# Side-chain edits in a minibinder against a winged helix-turn-helix domain

A protein surface that mixes nonpolar side chains with exposed backbone poses a double problem. A partner must cover the hydrocarbon while supplying hydrogen bonds to the polar groups it shields from water. Here that surface belonged to a winged helix-turn-helix domain-containing protein from Balneolaceae, and the partner was a 71-residue helical minibinder.

Target sequence: MNSSKKKIQIKQVLDELKQEPATSMMLSIRTGILRCNCTRYLNKLEGQGRVTVTKEDKCAVTGYTAKYYSAKPEHFPPETQSNLFGPQRCQV

Starting binder: SVSRIKRRVIRKARRLIRKSRGDEQLQDFGWQILETAEETDNEEGLRLFARAVSRQLARVAAEEDEEDEDD

Co-folded model of the target and the binder:
């Protein structure tokens, strides 16, 4: 509906993730943004390379398994393919 | 004890919905908290919900300079 509201909310989500990794529900309770909107914003930010999924673990709020997102540079994988990249054919 | 905390969260969320007329985002947030609190058995998570709702209630109170109805 309001693209200006969405841009403001996306910035709020990004700012939270620069501080600590969080699930969509954690972001929702900290920002006041609906969880479903937080999920949509996370998808956009991830596609833009601004955030990444660091792990899937139990959410500290709900206790259910959820993705944790982060905007901290140290949490971005340098590449997601290094483990499967060619010369790692060590015997398993 | 978890049921008691859930009822407290729901009561606060209903108050937020009542006090946030004209702010569709806060009303939807209040409803989200009601629904999510019913699914949550984590006492620490429920306390975080209560704190989050209280923070929004404080913002609403600070922004509205009109009379408090019955507080």

All structures and effects on binding were computed estimates, untested by experiment.

At the start, binder helix 2 set Asp28 against target Leu34 and Phe29 against target Ile29 and Gly32. Its Gln25 hydrogen-bonded to target Gln9, and its Gln32 to target Ser28 and the Arg35 backbone. Binder Asn42 joined loop to loop, bonding to the backbone of target Ala60 and Val61. From helix 3, binder Phe49 covered target Met25, Ile29 and Val61, and binder Ala52 met target Ile29.

Each candidate was made by editing the incumbent, the best binder so far, and was compared with it.

## Phe29→Ala and Arg55→Met

Phe29→Ala with Arg55→Met was predicted to impair binding. No reliable complex emerged. Alanine removed the ring that had covered target Ile29 and Gly32, while methionine replaced a helix 3 arginine that only grazed target Arg30. The missing ring was the likelier cause, though the edits were not separated.

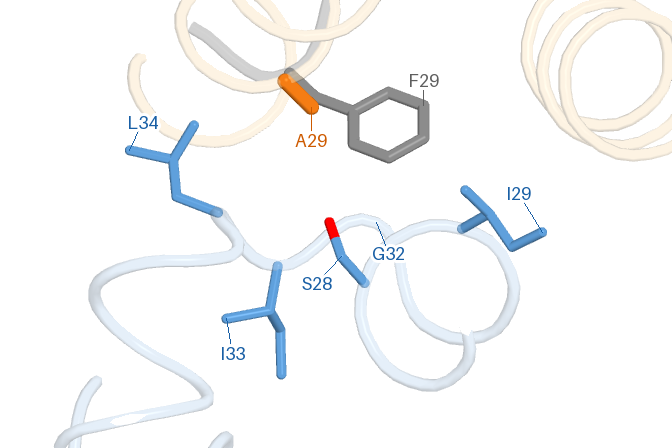
Phe29→Ala overlaid on the incumbent's pose near target Ile29 and Gly32, with the old side chain gray, the new one orange and target residues blue. The close-ups each come from a single predicted structure, whose polar contacts are dashed; only those that persist from model to model count as bonds in the text.

## Ala61→Gly

For Ala61→Gly, the call was that predicted binding stayed flat. Neither residue at this helix 3 position made lasting contact with the target. The distant bond from binder Gln25 to target Gln9 disappeared without evident cost, and the incumbent stayed.

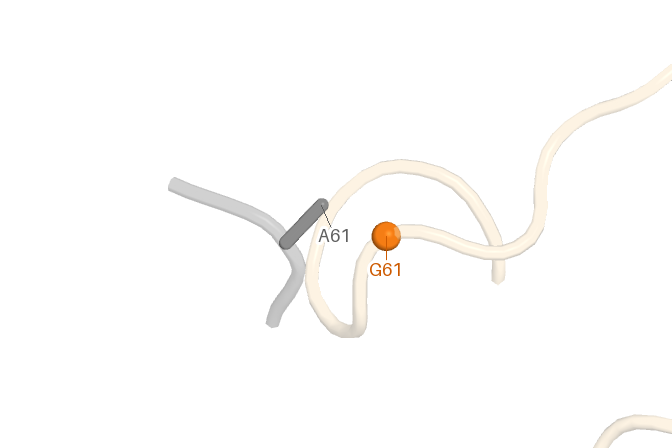
Ala61→Gly, with no target residue near enough to draw.

## Phe29→Leu and Glu39→Met

For this binder, Phe29→Leu with Glu39→Met was predicted to hinder binding. The candidate could not be placed with confidence. Binder Glu39 had lacked a steady partner, so suspicion again fell on position 29. Glycine leaves its backbone exposed, and a flat ring may have covered target Gly32 better than branched leucine could.

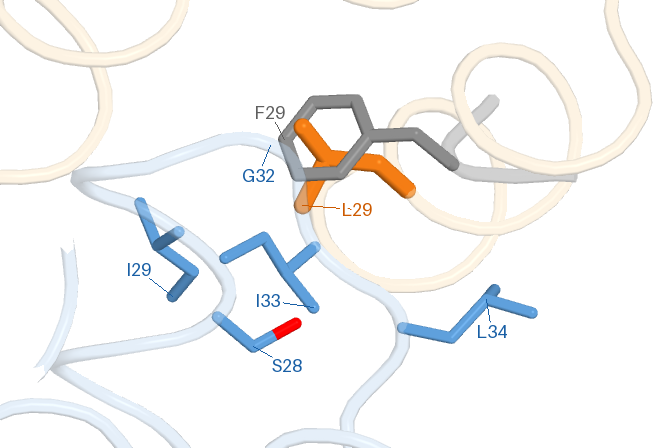
Phe29→Leu beside target Ile29, Gly32 and Leu34.

## Phe49→Ile

Phe49→Ile greatly strengthened predicted binding, and this candidate became the incumbent. Where the ring had spanned target Met25, Ile29 and Val61, isoleucine rested on Val61 alone, and neighboring binder Leu48 now reached target Ala60. The smaller side chain may have let helix 3 settle against that target loop, with close fit mattering more than reach.

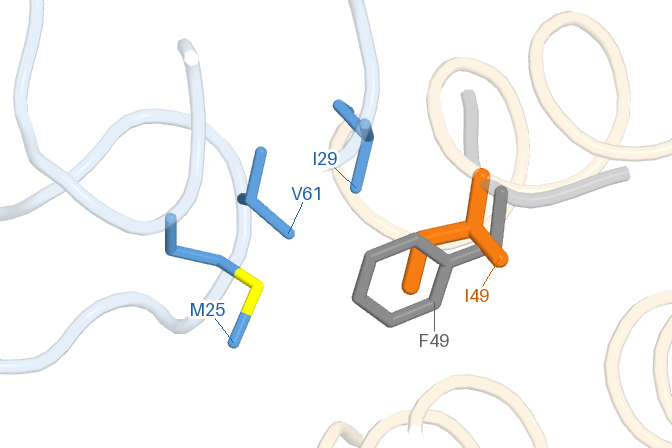
Phe49→Ile among target Met25, Ile29 and Val61.

## Ile33→Val

The model suggested that Ile33→Val left recognition essentially unaffected. Both residues merely brushed target Ile29 from helix 2. Binder Thr40 gained a hydrogen bond to the backbone of target Thr62, while binder Thr36 lost its contact with target Met25. The edit was not kept.

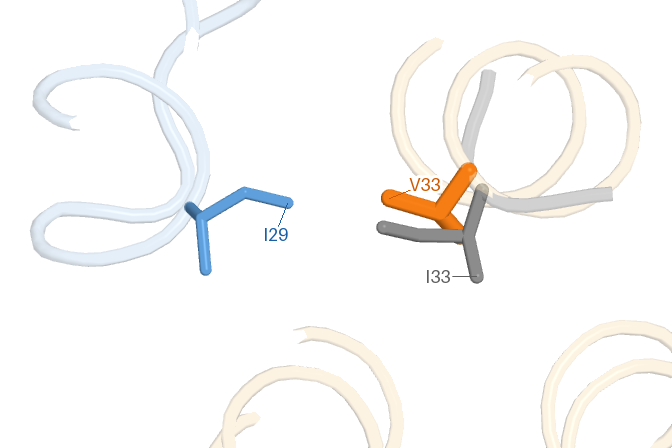
Ile33→Val near target Ile29.

## Gln32→Glu, Thr36→Met, Glu44→Leu and Gly45→Tyr

With Gln32→Glu, Thr36→Met, Glu44→Leu and Gly45→Tyr in the sequence, expected affinity was far lower. No dependable pose remained. Glutamate lacks the amide donor that binder Gln32 could offer around target Ser28 and Arg35. Methionine added length against target Met25, and tyrosine put a ring where glycine had skimmed target Ala60 and Val61. Binder Glu44 had no steady contact. Lost bonding and crowding were both plausible.

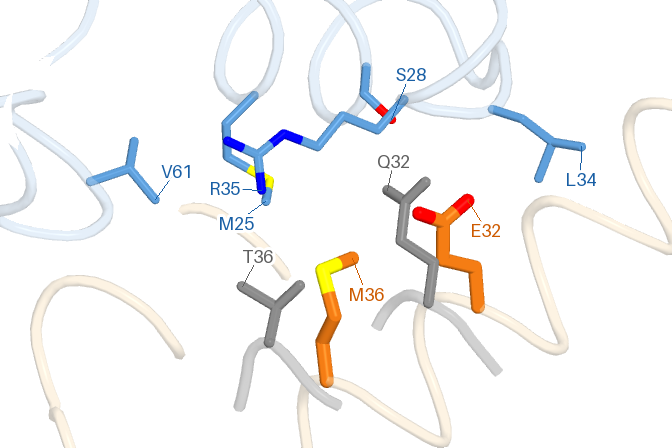
Gln32→Glu and Thr36→Met near target Met25, Ser28, Leu34 and Arg35.

## Thr36→Val and Ala52→Ser

Thr36→Val with Ala52→Ser was a predicted improvement, and both were carried forward. Valine kept threonine's shape and its contact with target Met25, but offered that nonpolar partner a methyl instead of a hydroxyl. Serine still lay against target Ile29 and added a hydrogen bond to its backbone. Binder Thr40 came to rest on target Thr62, while binder Phe29 left target Ile29. Either edit could have supplied the gain.

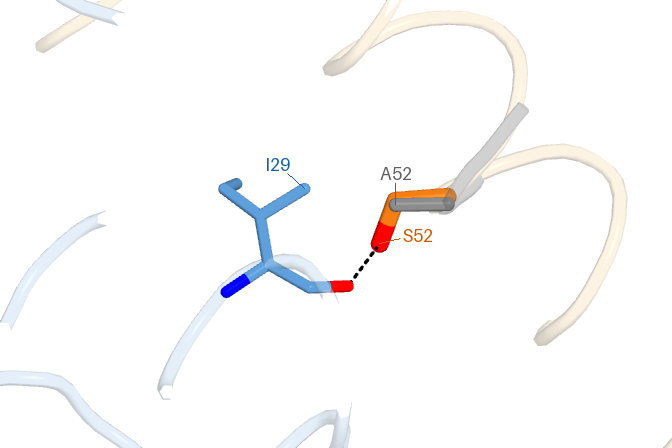
Ala52→Ser beside target Ile29.

## Glu44→Arg, Gly45→Glu, Ile49→Val and Arg55→Thr

The call for Glu44→Arg, Gly45→Glu, Ile49→Val and Arg55→Thr was that modeled binding fell steeply. The binder had no well-defined placement. In the incumbent, Ile49 now touched both target Ile29 and Val61, and Arg55 bonded to the backbone of target Ile29 and Arg30. Shortening them put those contacts at risk, while the other edits altered charge beside target Ala60. No single cause could be assigned.

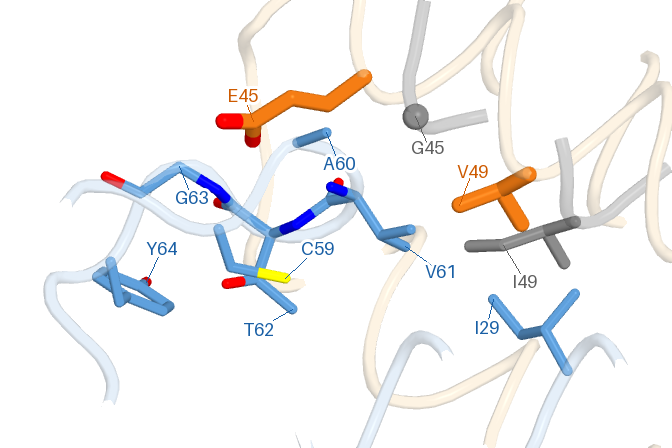
Gly45→Glu and Ile49→Val near target Ile29, Ala60 and Val61.

## Ser52→Asn

Ser52→Asn was predicted to hinder this binder. Asparagine still touched target Ile29 but lost the hydrogen bond to its backbone. Binder Arg55 lost its bond there too, and binder Leu48 left target Ala60. The larger amide apparently could not take the hydroxyl's place without disturbing helix 3, so serine stayed.

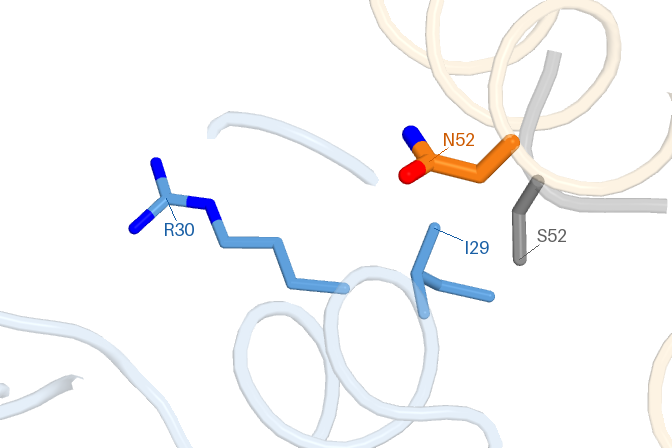
Ser52→Asn near target Ile29 and Arg30.

## Glu39→Leu and Gln56→Trp

Together, Glu39→Leu and Gln56→Trp weakened computed binding. Leucine, like glutamate, scarcely reached target Tyr64. Tryptophan lay against target Gly32, which glutamine had only brushed, but binder Arg55 lost its bond to the target Ile29 backbone and binder Gln32 stopped packing against target Arg35. The new ring may have gained contact at the expense of better ones.

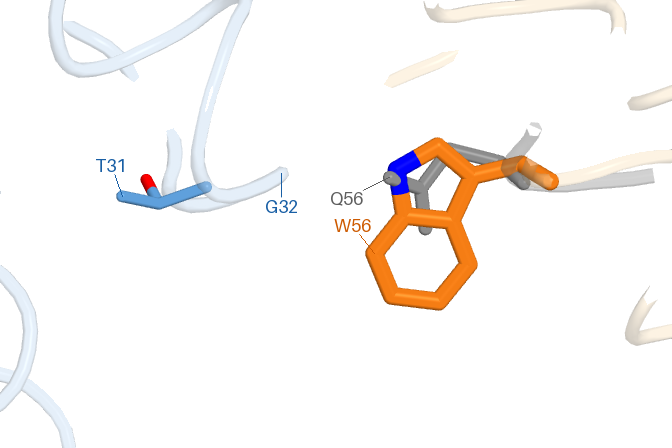
Gln56→Trp beside target Thr31 and Gly32.

## Glu44→Val and Gly45→Met

The model suggested that Glu44→Val with Gly45→Met hindered recognition. Valine made no steady contact, whereas methionine pressed on target Ala60 and Val61. Binder Asn42 lost its bond to the Ala60 backbone, and binder Thr40 traded packing on target Thr62 for a backbone bond to Val61. Farther off, binder Gln25 switched from target Gln9 to Asn37. Filling the space beside glycine seemed to unsettle the meeting of the loops.

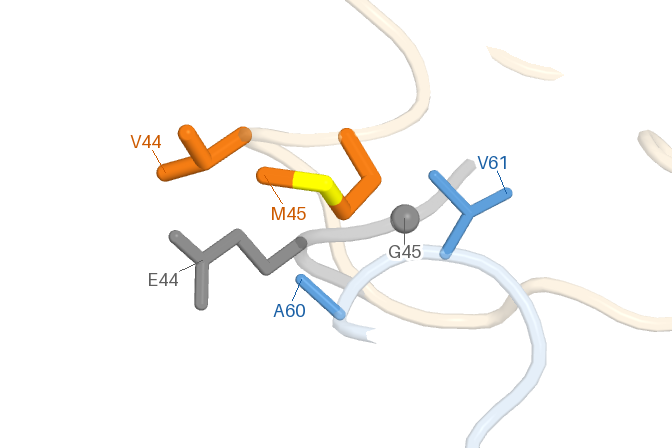
Glu44→Val and Gly45→Met near target Ala60 and Val61.

## Gln32→Val and Asn42→His

Once Gln32→Val and Asn42→His were in place, predicted affinity was much lower. No convincing complex formed. Valine could not reproduce the glutamine's hydrogen bonds to target Ser28 and Arg35, and histidine presented a different geometry to the backbone of target Ala60 and Val61. Both amide anchors changed together, leaving their shares unresolved.

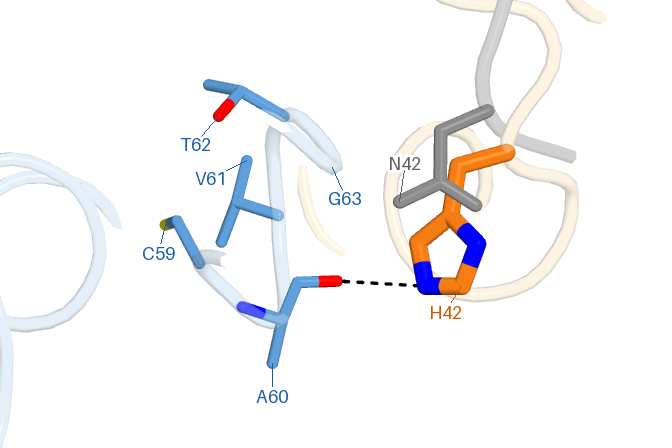
Asn42→His beside the target loop around Ala60 and Val61.

## Asp28→Ala and Glu69→Ala

Asp28→Ala with Glu69→Ala was predicted to improve binding, and the pair entered the incumbent. Alanine 28 kept the contact with target Leu34 without holding a carboxylate against hydrocarbon, which plausibly lowered the cost of shedding water. Binder Gln25 moved from target Gln9 to Asn37. Position 69 had no steady contact, although losing its charge could also have contributed.

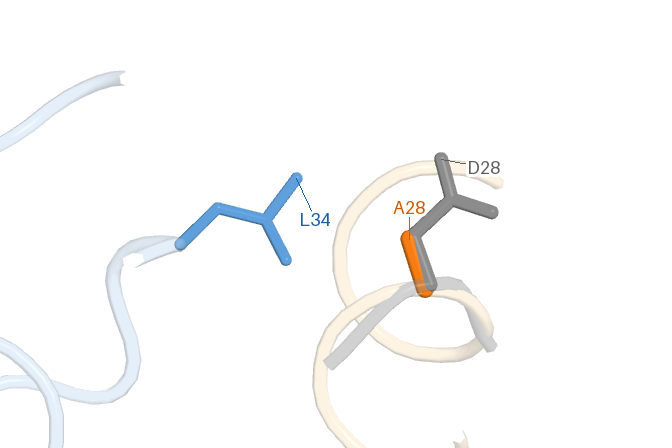
Asp28→Ala beside target Leu34.

## Ala28→Ile, Phe29→Val, Leu48→Val and Gln56→Lys

For Ala28→Ile, Phe29→Val, Leu48→Val and Gln56→Lys, the call was a sharp drop in computed binding. The pose became uncertain. The edits added bulk against target Leu34, removed the ring over target Gly32, shortened the reach to target Ala60 and placed a charge near target Thr31. The result fitted a need for binder Phe29 without isolating it.

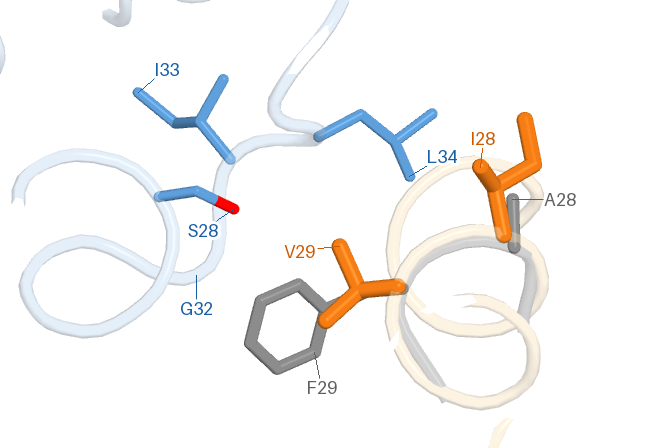
Ala28→Ile and Phe29→Val overlaid on the incumbent's pose near target Gly32 and Leu34.

## Ser52→Leu and Arg55→Leu

For this binder, Ser52→Leu with Arg55→Leu was expected to hinder binding severely. No trustworthy arrangement was found. Both original side chains had hydrogen-bonded to the backbone of target Ile29, and the arginine also to that of Arg30. Leucine can donate no such bond, so this end of the target helix probably needed polar partners despite its nonpolar isoleucine.

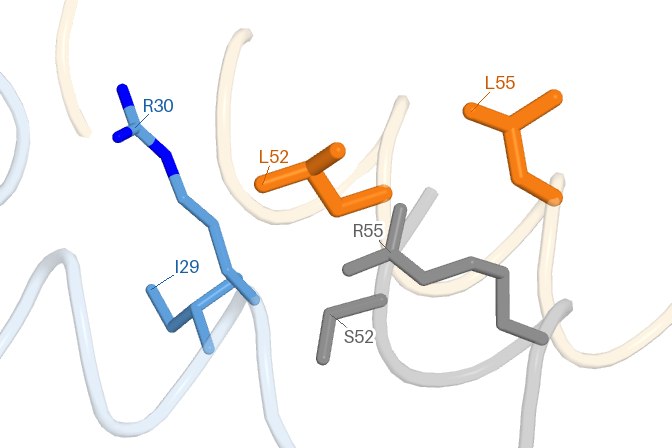
Ser52→Leu and Arg55→Leu near target Ile29 and Arg30.

## Asn42→Trp and Gln56→Val

Asn42→Trp with Gln56→Val greatly weakened modeled binding. Tryptophan lay on target Gly63, giving up the asparagine's backbone bonds to target Ala60 and Val61. Valine only grazed target Gly32, and binder Phe29 gained contact with target Ile33. The added packing apparently could not repay the lost hydrogen bonds.

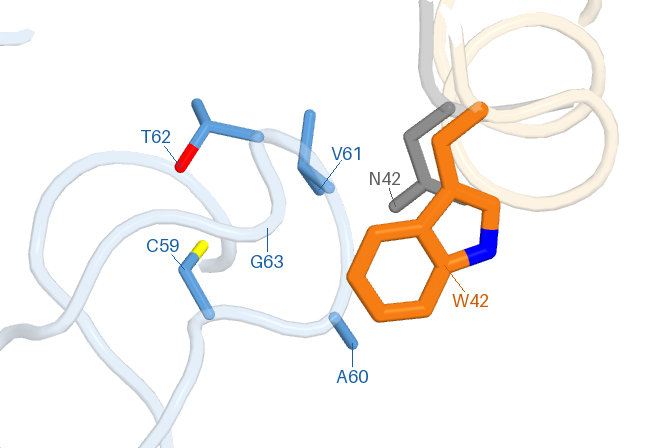
Asn42→Trp beside target Ala60, Val61 and Gly63.

## Glu64→Thr

The model suggested that Glu64→Thr made no real difference to recognition. This position, late in helix 3, had no stable target contact in either form. The incumbent was retained.

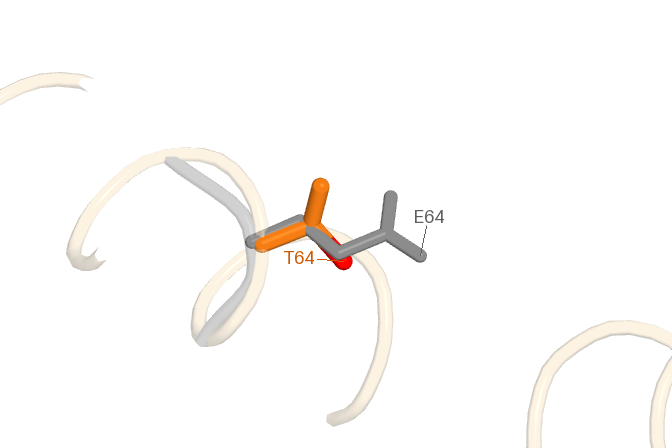
Glu64→Thr, with no target residue within drawing range.

## Val2→Ala, Lys6→Arg, Gln25→Glu and Leu26→Thr

With Val2→Ala, Lys6→Arg, Gln25→Glu and Leu26→Thr in the sequence, predicted affinity was higher, and all were adopted. Only position 25 steadily engaged the target. Glutamine had bonded to target Asn37, whereas glutamate formed a salt bridge with target Lys5, bonded to Gln9 and leaned on Leu34. Binder Gln32 lost its own contact with that leucine. Charge pairing was the likeliest explanation, though it was not tested alone.

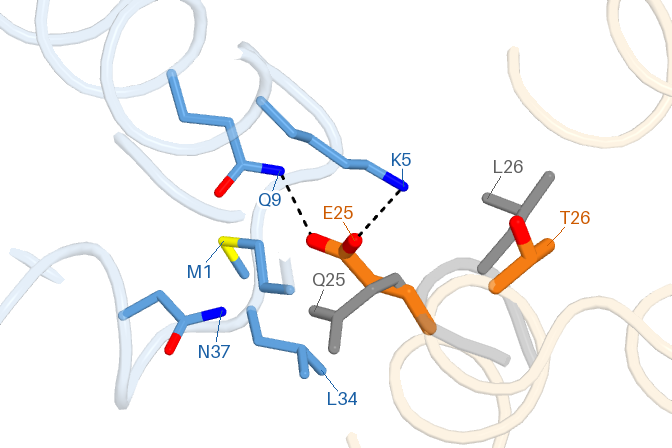
Gln25→Glu and Leu26→Thr near target Lys5, Gln9, Leu34 and Asn37.

## Val9→Ile and Glu39→Met

Val9→Ile with Glu39→Met was predicted to be a wash, and neither was kept. Position 9, in helix 1, stayed clear of the target. Methionine made fuller contact with target Tyr64, but binder Asn42 and Leu48 lost hold of target Ala60, and binder Ile49 left target Ile29. These changes may have canceled out.

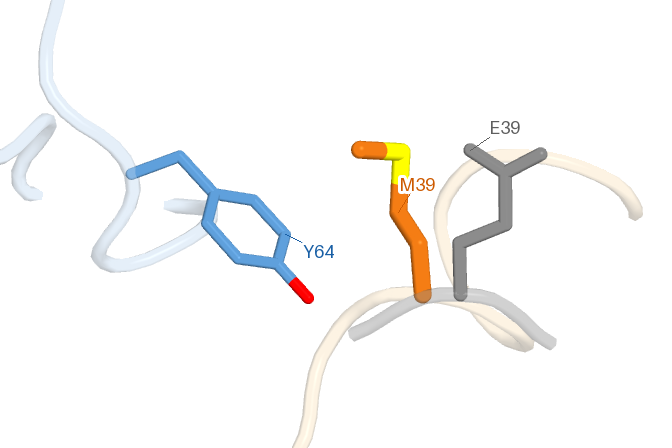
Glu39→Met beside target Tyr64.

## The final binder

The best design combined Phe49→Ile, Thr36→Val, Ala52→Ser, Asp28→Ala, Glu69→Ala, Val2→Ala, Lys6→Arg, Gln25→Glu and Leu26→Thr. Its predicted binding was far better than that of the starting binder, and its interface was modeled with confidence.

Final sequence: SASRIRRRVIRKARRLIRKSRGDEETQAFGWQILEVAEETDNEEGLRLIARSVSRQLARVAAEEDEEDADD

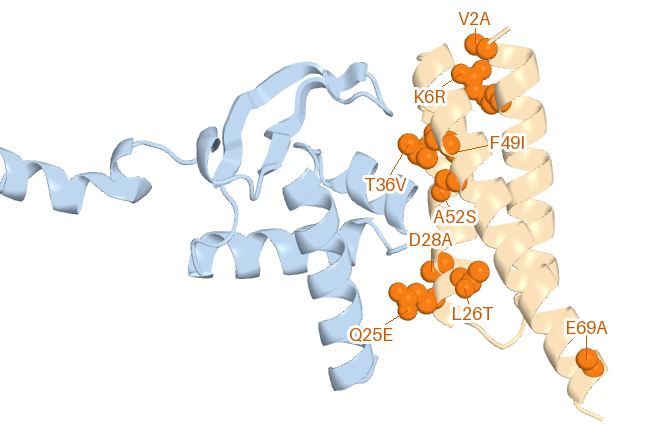
The final complex, with the target pale blue, the binder pale orange and side chains that differ from the start as orange spheres.

## What the target asked of a binder

The predictions favored compact nonpolar side chains on the target's hydrocarbon. Binder Ile49 against target Ile29 and Val61 was the clearest case, supported by binder Leu48 on target Ala60, Val36 on target Met25 and Ala28 on target Leu34. The ring worth retaining appeared to be binder Phe29, over target Gly32.

Around this packing, they favored well-placed polar groups. Binder Gln32 bonded to target Ser28 and the Arg35 backbone, and Asn42 to the target Ala60 backbone, with Thr40 resting nearby on target Thr62. Binder Ser52 and Arg55 both addressed the target Ile29 backbone, while binder Glu25 complemented target Lys5 and Gln9.

They disfavored replacing those hydrogen-bonding side chains with hydrophobic ones, enlarging binder Gly45 or Ser52, and adding a large ring at binder position 42 or 56. Most of that evidence came from combined edits, so it was firmer for the pattern than for any one position. New contacts that came with the loss of established backbone bonds brought no predicted gain.